User: Which surface of bacterial ribosome-binding factor A does this 91-residue minibinder cover?

Target: MSIRTERVASVIKERIGEILIHDYSDPSNGFITVTDVKMTPDLKIAKVYFSVFGNEIVQSKAMKMLEGGKQHIRGMVASSVRLKFAPALQFFLDHTLEEADRINRLINKIHENDNKPSDDSE

Starting binder: SALERMEERYKKVLKILEELRRVIPRLPPKLRKIAEKLYESGQHLKRQYKRIMRRRAGGELTPEQLRRKIRLFMNGFDRFEELYEGFKRRQ

Co-folded model of the target and the binder:
């Protein structure tokens, strides 16, 4: 949208990425990456897009964790932006890497079957 | 050792990130979108490694906590490398 909204979004994206490493890096949380942040024009809402390496159960757990920590994350983000009020956070799954991963796994399984050693089943 | 293996993987992450940074501006839009998101995943691994090493240096991790965090990093790296190799084949 505007240059300012893009700059604020970039700061928030980096800050949330750091928060996830600092406070949310337990193995039970999955491998979560913030892939994009988009601000509403009034800077009141940050739409946070994230990907999770894992199946739908892992993704649902990650979403629940982020929603449960939403206000804590919002508070930590507030110090990184110079706004009258910290933006509200909305979390959305980004399926781009999931689809690429699914396709790559299908291709690898086909190639593995073609090249599988005959004696690996001892 | 596990620390040495994690450091080797970290060096691979840095090389992959540099290659992605160089190729992203040259990619068609669809592949660029995938590469940019893959780049963010690599940045996550880079931050994860640095935090593990900082906490280790500060004496904040027991041996068991350190082993667990290394295992988490290594699992994430395996997924990241698989995605990157698949991305390279799609080019």

Advisor: It covers Phe31, Thr35 and Phe53 on the target's strands, plus neighbouring helices and loops. The binder's second helix reaches target Lys13, Ile21 and Asp94, while its third runs from target Pro27 to Asp101. All structures and binding effects here are computed, with none measured. Each design is compared with the template, the best one so far.

User: What does changing binder leucine 83 to alanine do?

Advisor: It is expected to reduce affinity. Leu83, in the third helix, rests against target Phe53 and Asp101. Alanine probably leaves a gap there, and the design has no reliable placement.

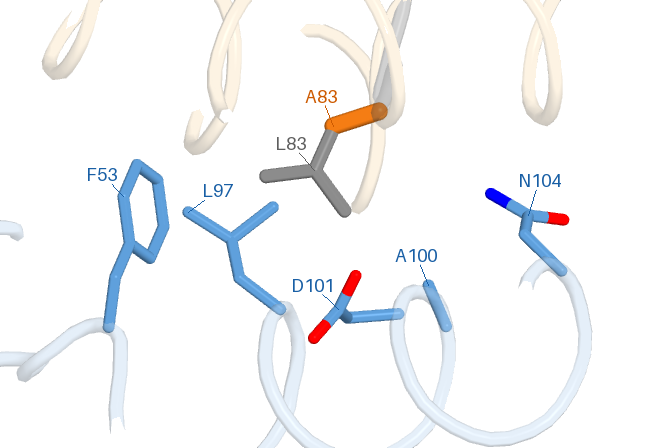
Leucine 83 to alanine, overlaid on the template's pose near target Phe53 and Asp101, with the old side chain gray, the new one orange and target residues blue. Throughout, dashed lines are the polar contacts of just the one model drawn; the description keeps to bonds found in a majority of the models.

User: And histidine 44 to glutamine?

Advisor: The modelled interaction gets much stronger. In the second helix, histidine touches target Ile21 and Phe31 and hydrogen-bonds to the Ile32 backbone. Glutamine keeps these contacts, adds a bond to the target's Gly17 backbone and fits against Gly17 and Thr33. Its flexible amide seems suited to bridging helix and strand. Binder Arg47 and Gln48 also gain contact with target Glu18 and Phe31, respectively. This becomes the template.

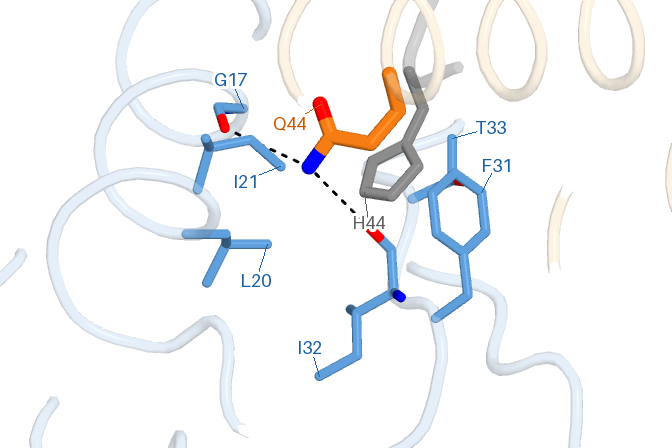
Histidine 44 to glutamine, among target Gly17, Ile21, Phe31 and Ile32.

User: Leucine 72 to tyrosine, with phenylalanine 87 to proline?

Advisor: The pair is predicted to destabilize the complex greatly. Leu72 lies against target Pro27, and Phe87 grazes target Asn104. No dependable pose remains. Proline may disrupt the third helix or tyrosine may crowd the loop, but their effects cannot be separated.

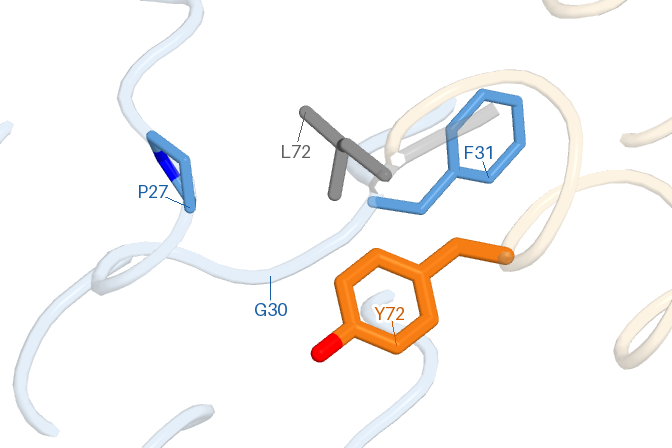
Leucine 72 to tyrosine, overlaid on the template's pose near target Pro27 and Phe31.

User: What about leucine 72 to proline and arginine 79 to alanine?

Advisor: These are expected to reduce affinity sharply, leaving the placement uncertain. Alanine cannot reproduce Arg79's salt bridge to target Asp101 and offers less surface to Phe53, while proline may distort the third helix beside target Pro27. Either could be responsible.

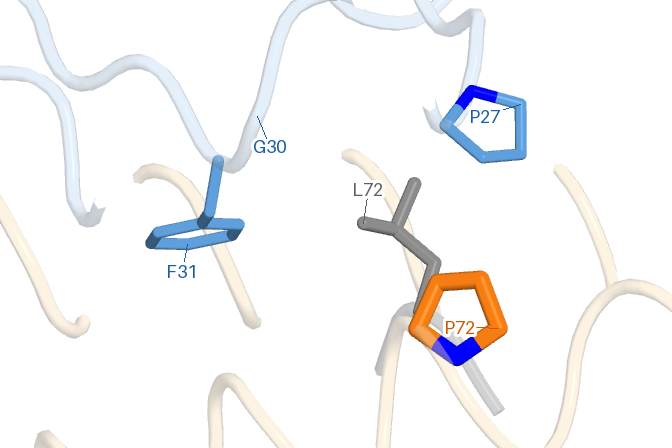
Leucine 72 to proline, overlaid on the template's pose beside target Pro27 and Gly30.

User: Leucine 45 to histidine?

Advisor: The modelled interaction gets far weaker. Both side chains reach target Phe31 from the second helix, but polar histidine probably suits that hydrophobic ring less well. Binder Arg47 also loses its salt bridge to target Glu14 and its contact with Glu18.

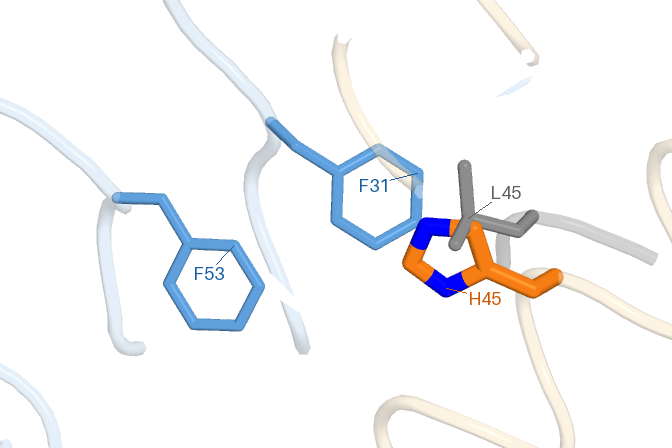
Leucine 45 to histidine, beside target Phe31 and Phe53.

User: How do arginine 47 to proline and phenylalanine 80 to tyrosine fare?

Advisor: They are predicted to destabilize the complex severely. In the template, Arg47 pairs with target Glu14 and touches Gly17 and Glu18, while Phe80 skims target Phe53. The design has no trustworthy pose. Proline breaking the second helix is plausible, though tyrosine may contribute.

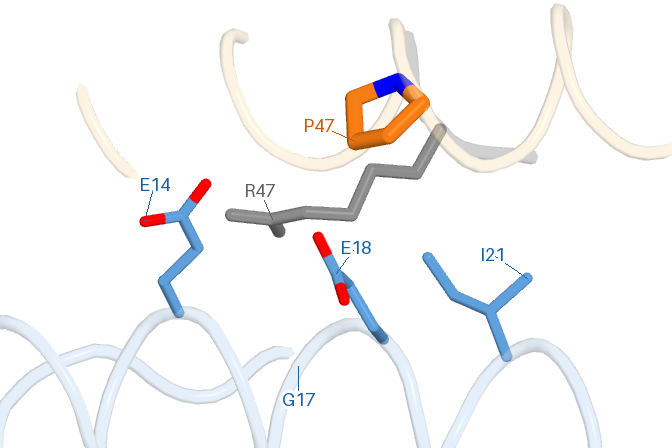
Arginine 47 to proline, near target Glu14, Gly17 and Glu18.

User: Glutamate 40 to aspartate?

Advisor: This is expected to reduce affinity greatly. Glu40, in the second helix, forms a salt bridge with target Lys13 and leans on Thr35. Aspartate keeps the charge but yields no reliable pose, suggesting that the extra carbon's reach matters.

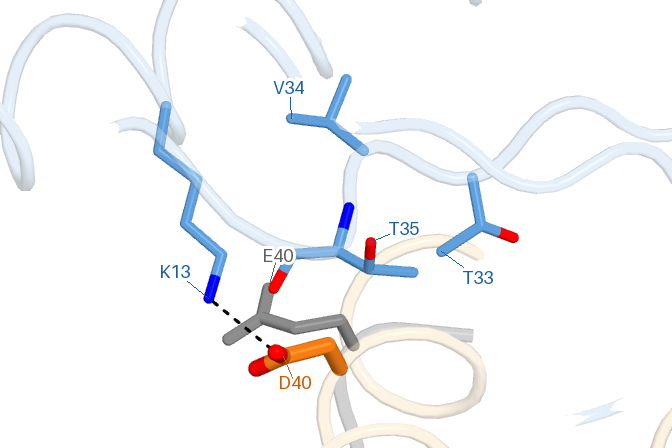
Glutamate 40 to aspartate, near target Lys13 and Thr35.

User: Lysine 33 to glutamate?

Advisor: That replacement is expected to enhance affinity. Lysine has no consistent target partner at this second-helix position, whereas glutamate touches target Thr96. Removing a positive charge near binder Lys37 might also steady the helix. The template now carries Glu33 and Gln44.

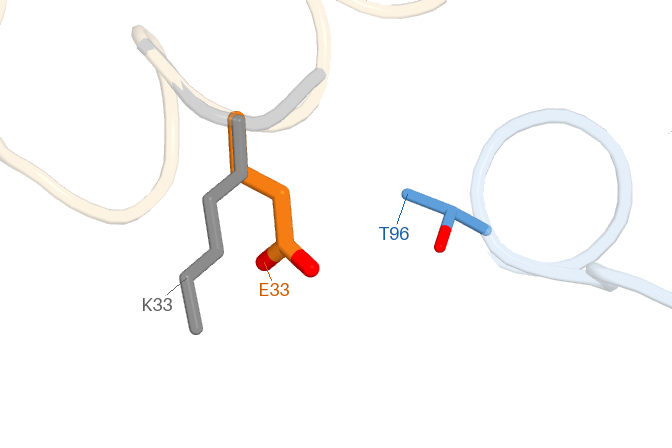
Lysine 33 to glutamate, beside target Thr96.

User: What happens with glutamine 43 to lysine?

Advisor: Predicted affinity stays about the same. Glutamine makes no lasting contact from this second-helix site, and lysine adds a salt bridge to target Glu14. The bridge may only repay the cost of shedding water. The template keeps glutamine.

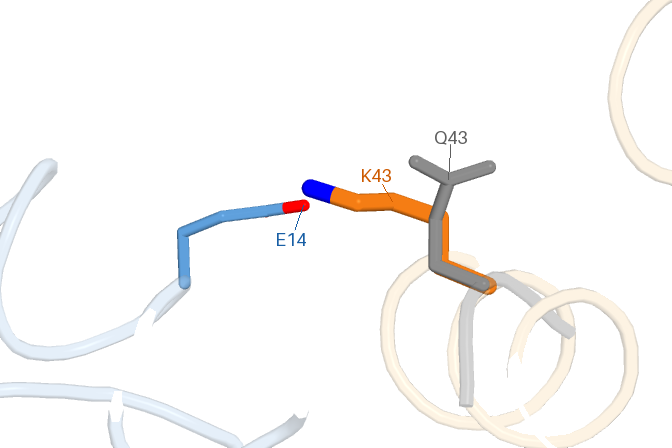
Glutamine 43 to lysine, beside target Glu14.

User: Serine 41 to isoleucine, together with arginine 79 to glutamate?

Advisor: The modelled interaction gets much weaker, with no settled pose. Isoleucine removes the second-helix hydroxyl that bonds to target Thr33, and glutamate puts a negative charge where arginine pairs with target Asp101. This design alone cannot apportion the loss.

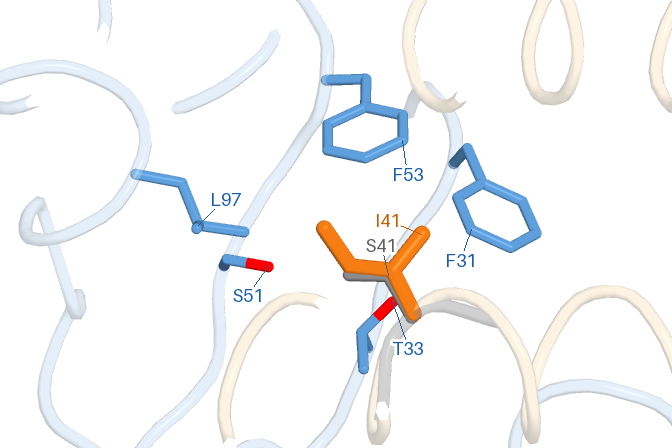
Serine 41 to isoleucine, overlaid on the template's pose near target Thr33 and Phe53.

User: Lysine 69 to glycine and phenylalanine 80 to asparagine?

Advisor: Together they are predicted to destabilize the complex greatly. Lys69's faint contact with target Ser25 disappears, though Asn80 touches target Phe53 more than phenylalanine does. Further along the third helix, Glu82 loses its salt bridge to target Arg105, and Gly86 its backbone bond to target Asn104. A flexible glycine, the loss of an aromatic ring, or both may loosen that helix.

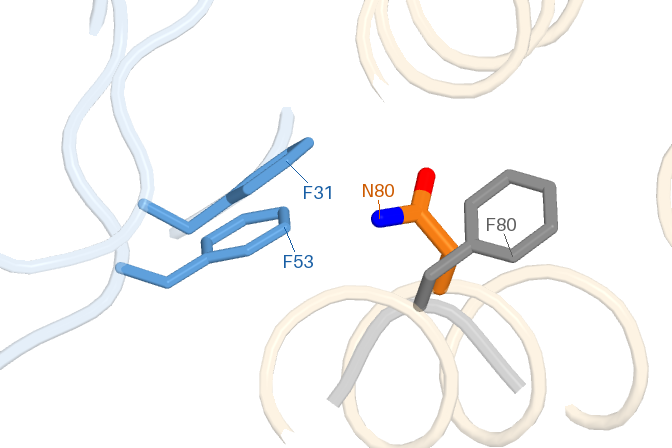
Phenylalanine 80 to asparagine, near target Phe31 and Phe53.

User: And glutamine 44 to valine?

Advisor: Valine is expected to reduce affinity steeply, and the binder cannot be placed with confidence. Short and nonpolar, it cannot make glutamine's hydrogen bonds to the backbone of target Gly17 and Ile32. Histidine makes one of the two, so all three variants fit a site that rewards those bonds.

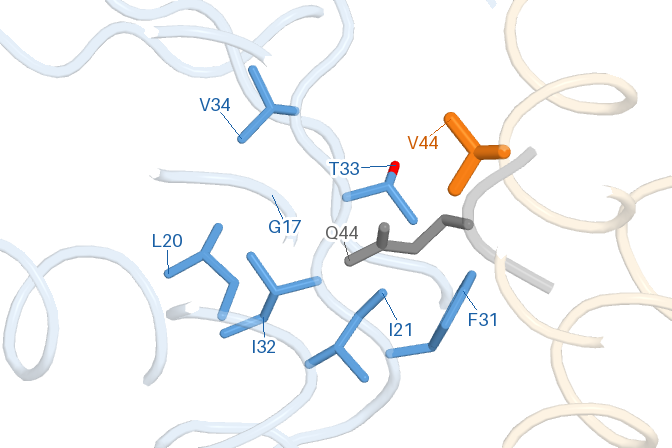
Glutamine 44 to valine, among target Gly17, Ile21, Phe31 and Ile32.

User: What about arginine 79 to glutamate alone?

Advisor: The modelled interaction gets far weaker, and no clear pose emerges. Arginine lies on target Phe53 and pairs with Asp101, despite the target's Arg105 nearby. Repulsion from Asp101 probably outweighs any attraction glutamate has for Arg105. This replacement could explain the earlier paired loss, leaving the effect of binder Ile41 unknown.

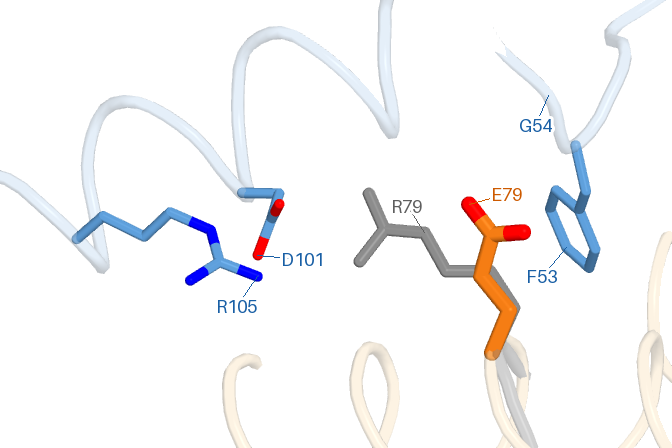
Arginine 79 to glutamate, overlaid on the template's pose near target Phe53, Asp101 and Arg105.

User: Glutamine 48 to valine with arginine 90 to tyrosine?

Advisor: Expected affinity is essentially unchanged, so the template stays. In the second helix, valine keeps glutamine's contact with target Ile21 but loses Phe31. Near the binder's end, tyrosine bonds to target Asn104 as arginine does, now through that residue's backbone, and also touches Ile107. Gains at target Ser25 and Asp26 may offset losses elsewhere at Glu18 and Asn104.

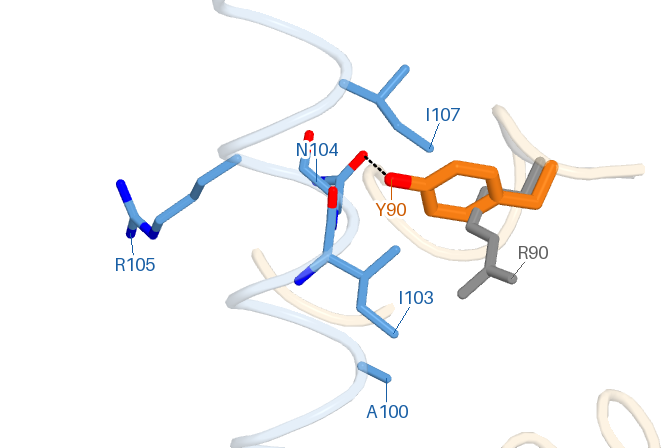
Arginine 90 to tyrosine, near target Asn104 and Ile107.

User: Glutamine 48 to leucine with arginine 51 to glutamate?

Advisor: This pair is predicted to stabilize the complex. Leucine retains the contacts with target Ile21 and Phe31, probably matching their hydrophobic surface better. One turn along, glutamate keeps arginine's contacts with target Ile21 and His22 and adds a hydrogen bond to His22. Binder Ser41, Arg68 and Lys69 gain interactions with target Phe53, Asp26 and Ser25, respectively. Neither replacement can take sole credit, and both join the template.

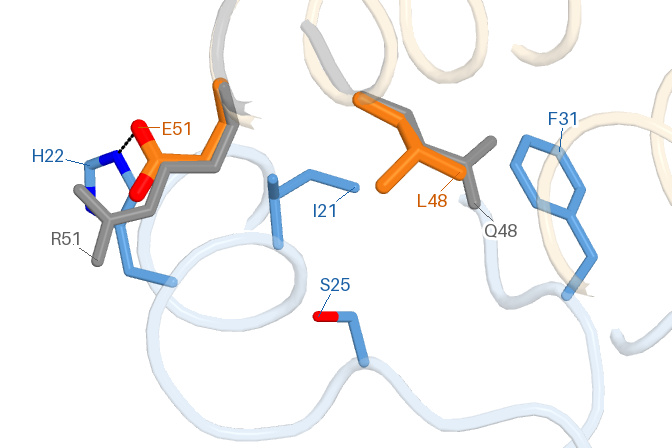
Glutamine 48 to leucine and arginine 51 to glutamate, near target Ile21, His22 and Phe31.

User: How about arginine 47 to asparagine and arginine 89 to asparagine?

Advisor: The modelled interaction holds roughly level, and neither is kept. Asn47 gives up the links to target Glu14 and Glu18 and merely brushes Ile21. In the third helix, Asn89 loses a marginal contact with target Asn108. The Glu14 bridge again appears to count for little.

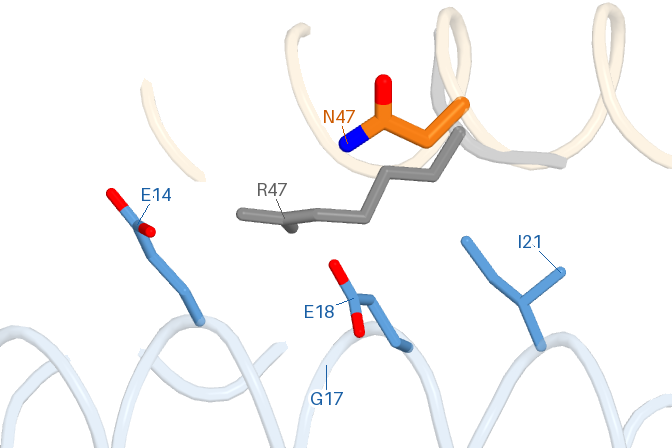
Arginine 47 to asparagine, near target Glu14, Glu18 and Ile21.

User: Arginine 79 to lysine?

Advisor: The complex is predicted to be about as stable, so arginine stays. Lysine preserves the contact with target Phe53 and the salt bridge to Asp101, suggesting that either long, positive side chain serves.

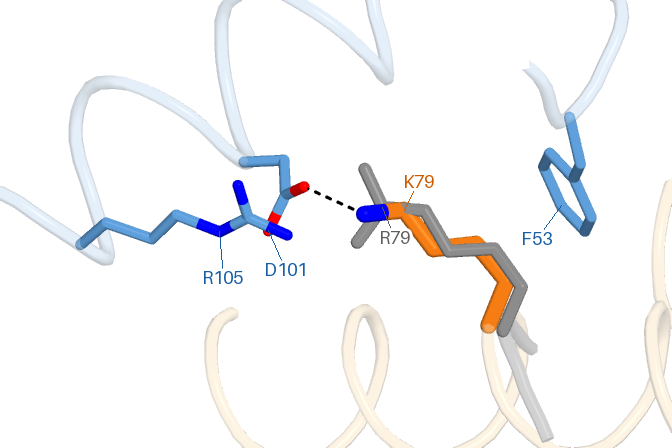
Arginine 79 to lysine, near target Phe53, Asp101 and Arg105.

User: Glutamate 51 to tyrosine, plus arginine 71 to glutamate?

Advisor: Little change in affinity is expected, and the template stands. Tyrosine still meets target Ile21 and His22, without the hydrogen bond, so that bond may be dispensable. In the third helix, Glu71 touches target Pro27 just as arginine does.

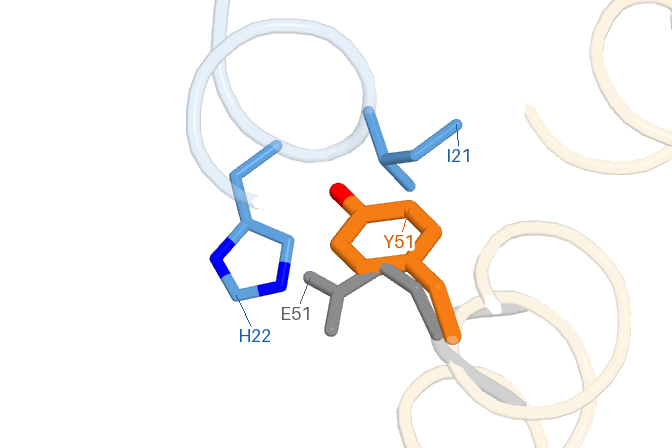
Glutamate 51 to tyrosine, beside target Ile21 and His22.

User: Which design ranks highest overall?

Advisor: The one combining lysine 33 to glutamate, histidine 44 to glutamine, glutamine 48 to leucine and arginine 51 to glutamate. Its modelled interaction is far stronger than the starting binder's, and its interface is confidently predicted.

Sequence: SALERMEERYKKVLKILEELRRVIPRLPPKLREIAEKLYESGQQLKRLYKEIMRRRAGGELTPEQLRRKIRLFMNGFDRFEELYEGFKRRQ

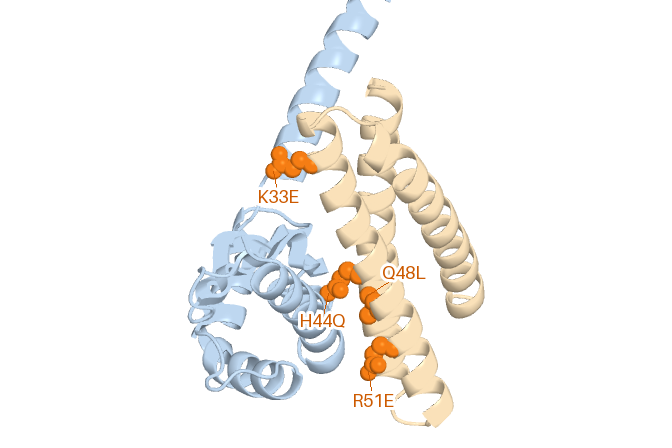
The whole complex, with the target pale blue, the binder pale orange and side chains that differ from the start as orange spheres.

User: What does this target want from a binder?

Advisor: On the binder's second helix, the predictions favor glutamine at 44, bonding to the backbone of target Gly17 and Ile32, a hydrophobic leucine at 45 against target Phe31, and glutamate at 40, long enough to reach target Lys13. Leu48 and Glu51 are favored together, over target Ile21 and His22. Glu33 is favored too, although its contact with target Thr96 comes and goes and may not explain the gain.

On the third helix, they favor arginine or lysine at 79, facing target Asp101, and leucine's bulk at 83 against target Phe53.

They disfavor shortening residues 40, 44 or 83, histidine at 45 and a negative charge at 79. Proline or glycine within these helices also looks risky, although each appears only alongside another replacement. Salt bridges to target Glu14 offer little predicted benefit.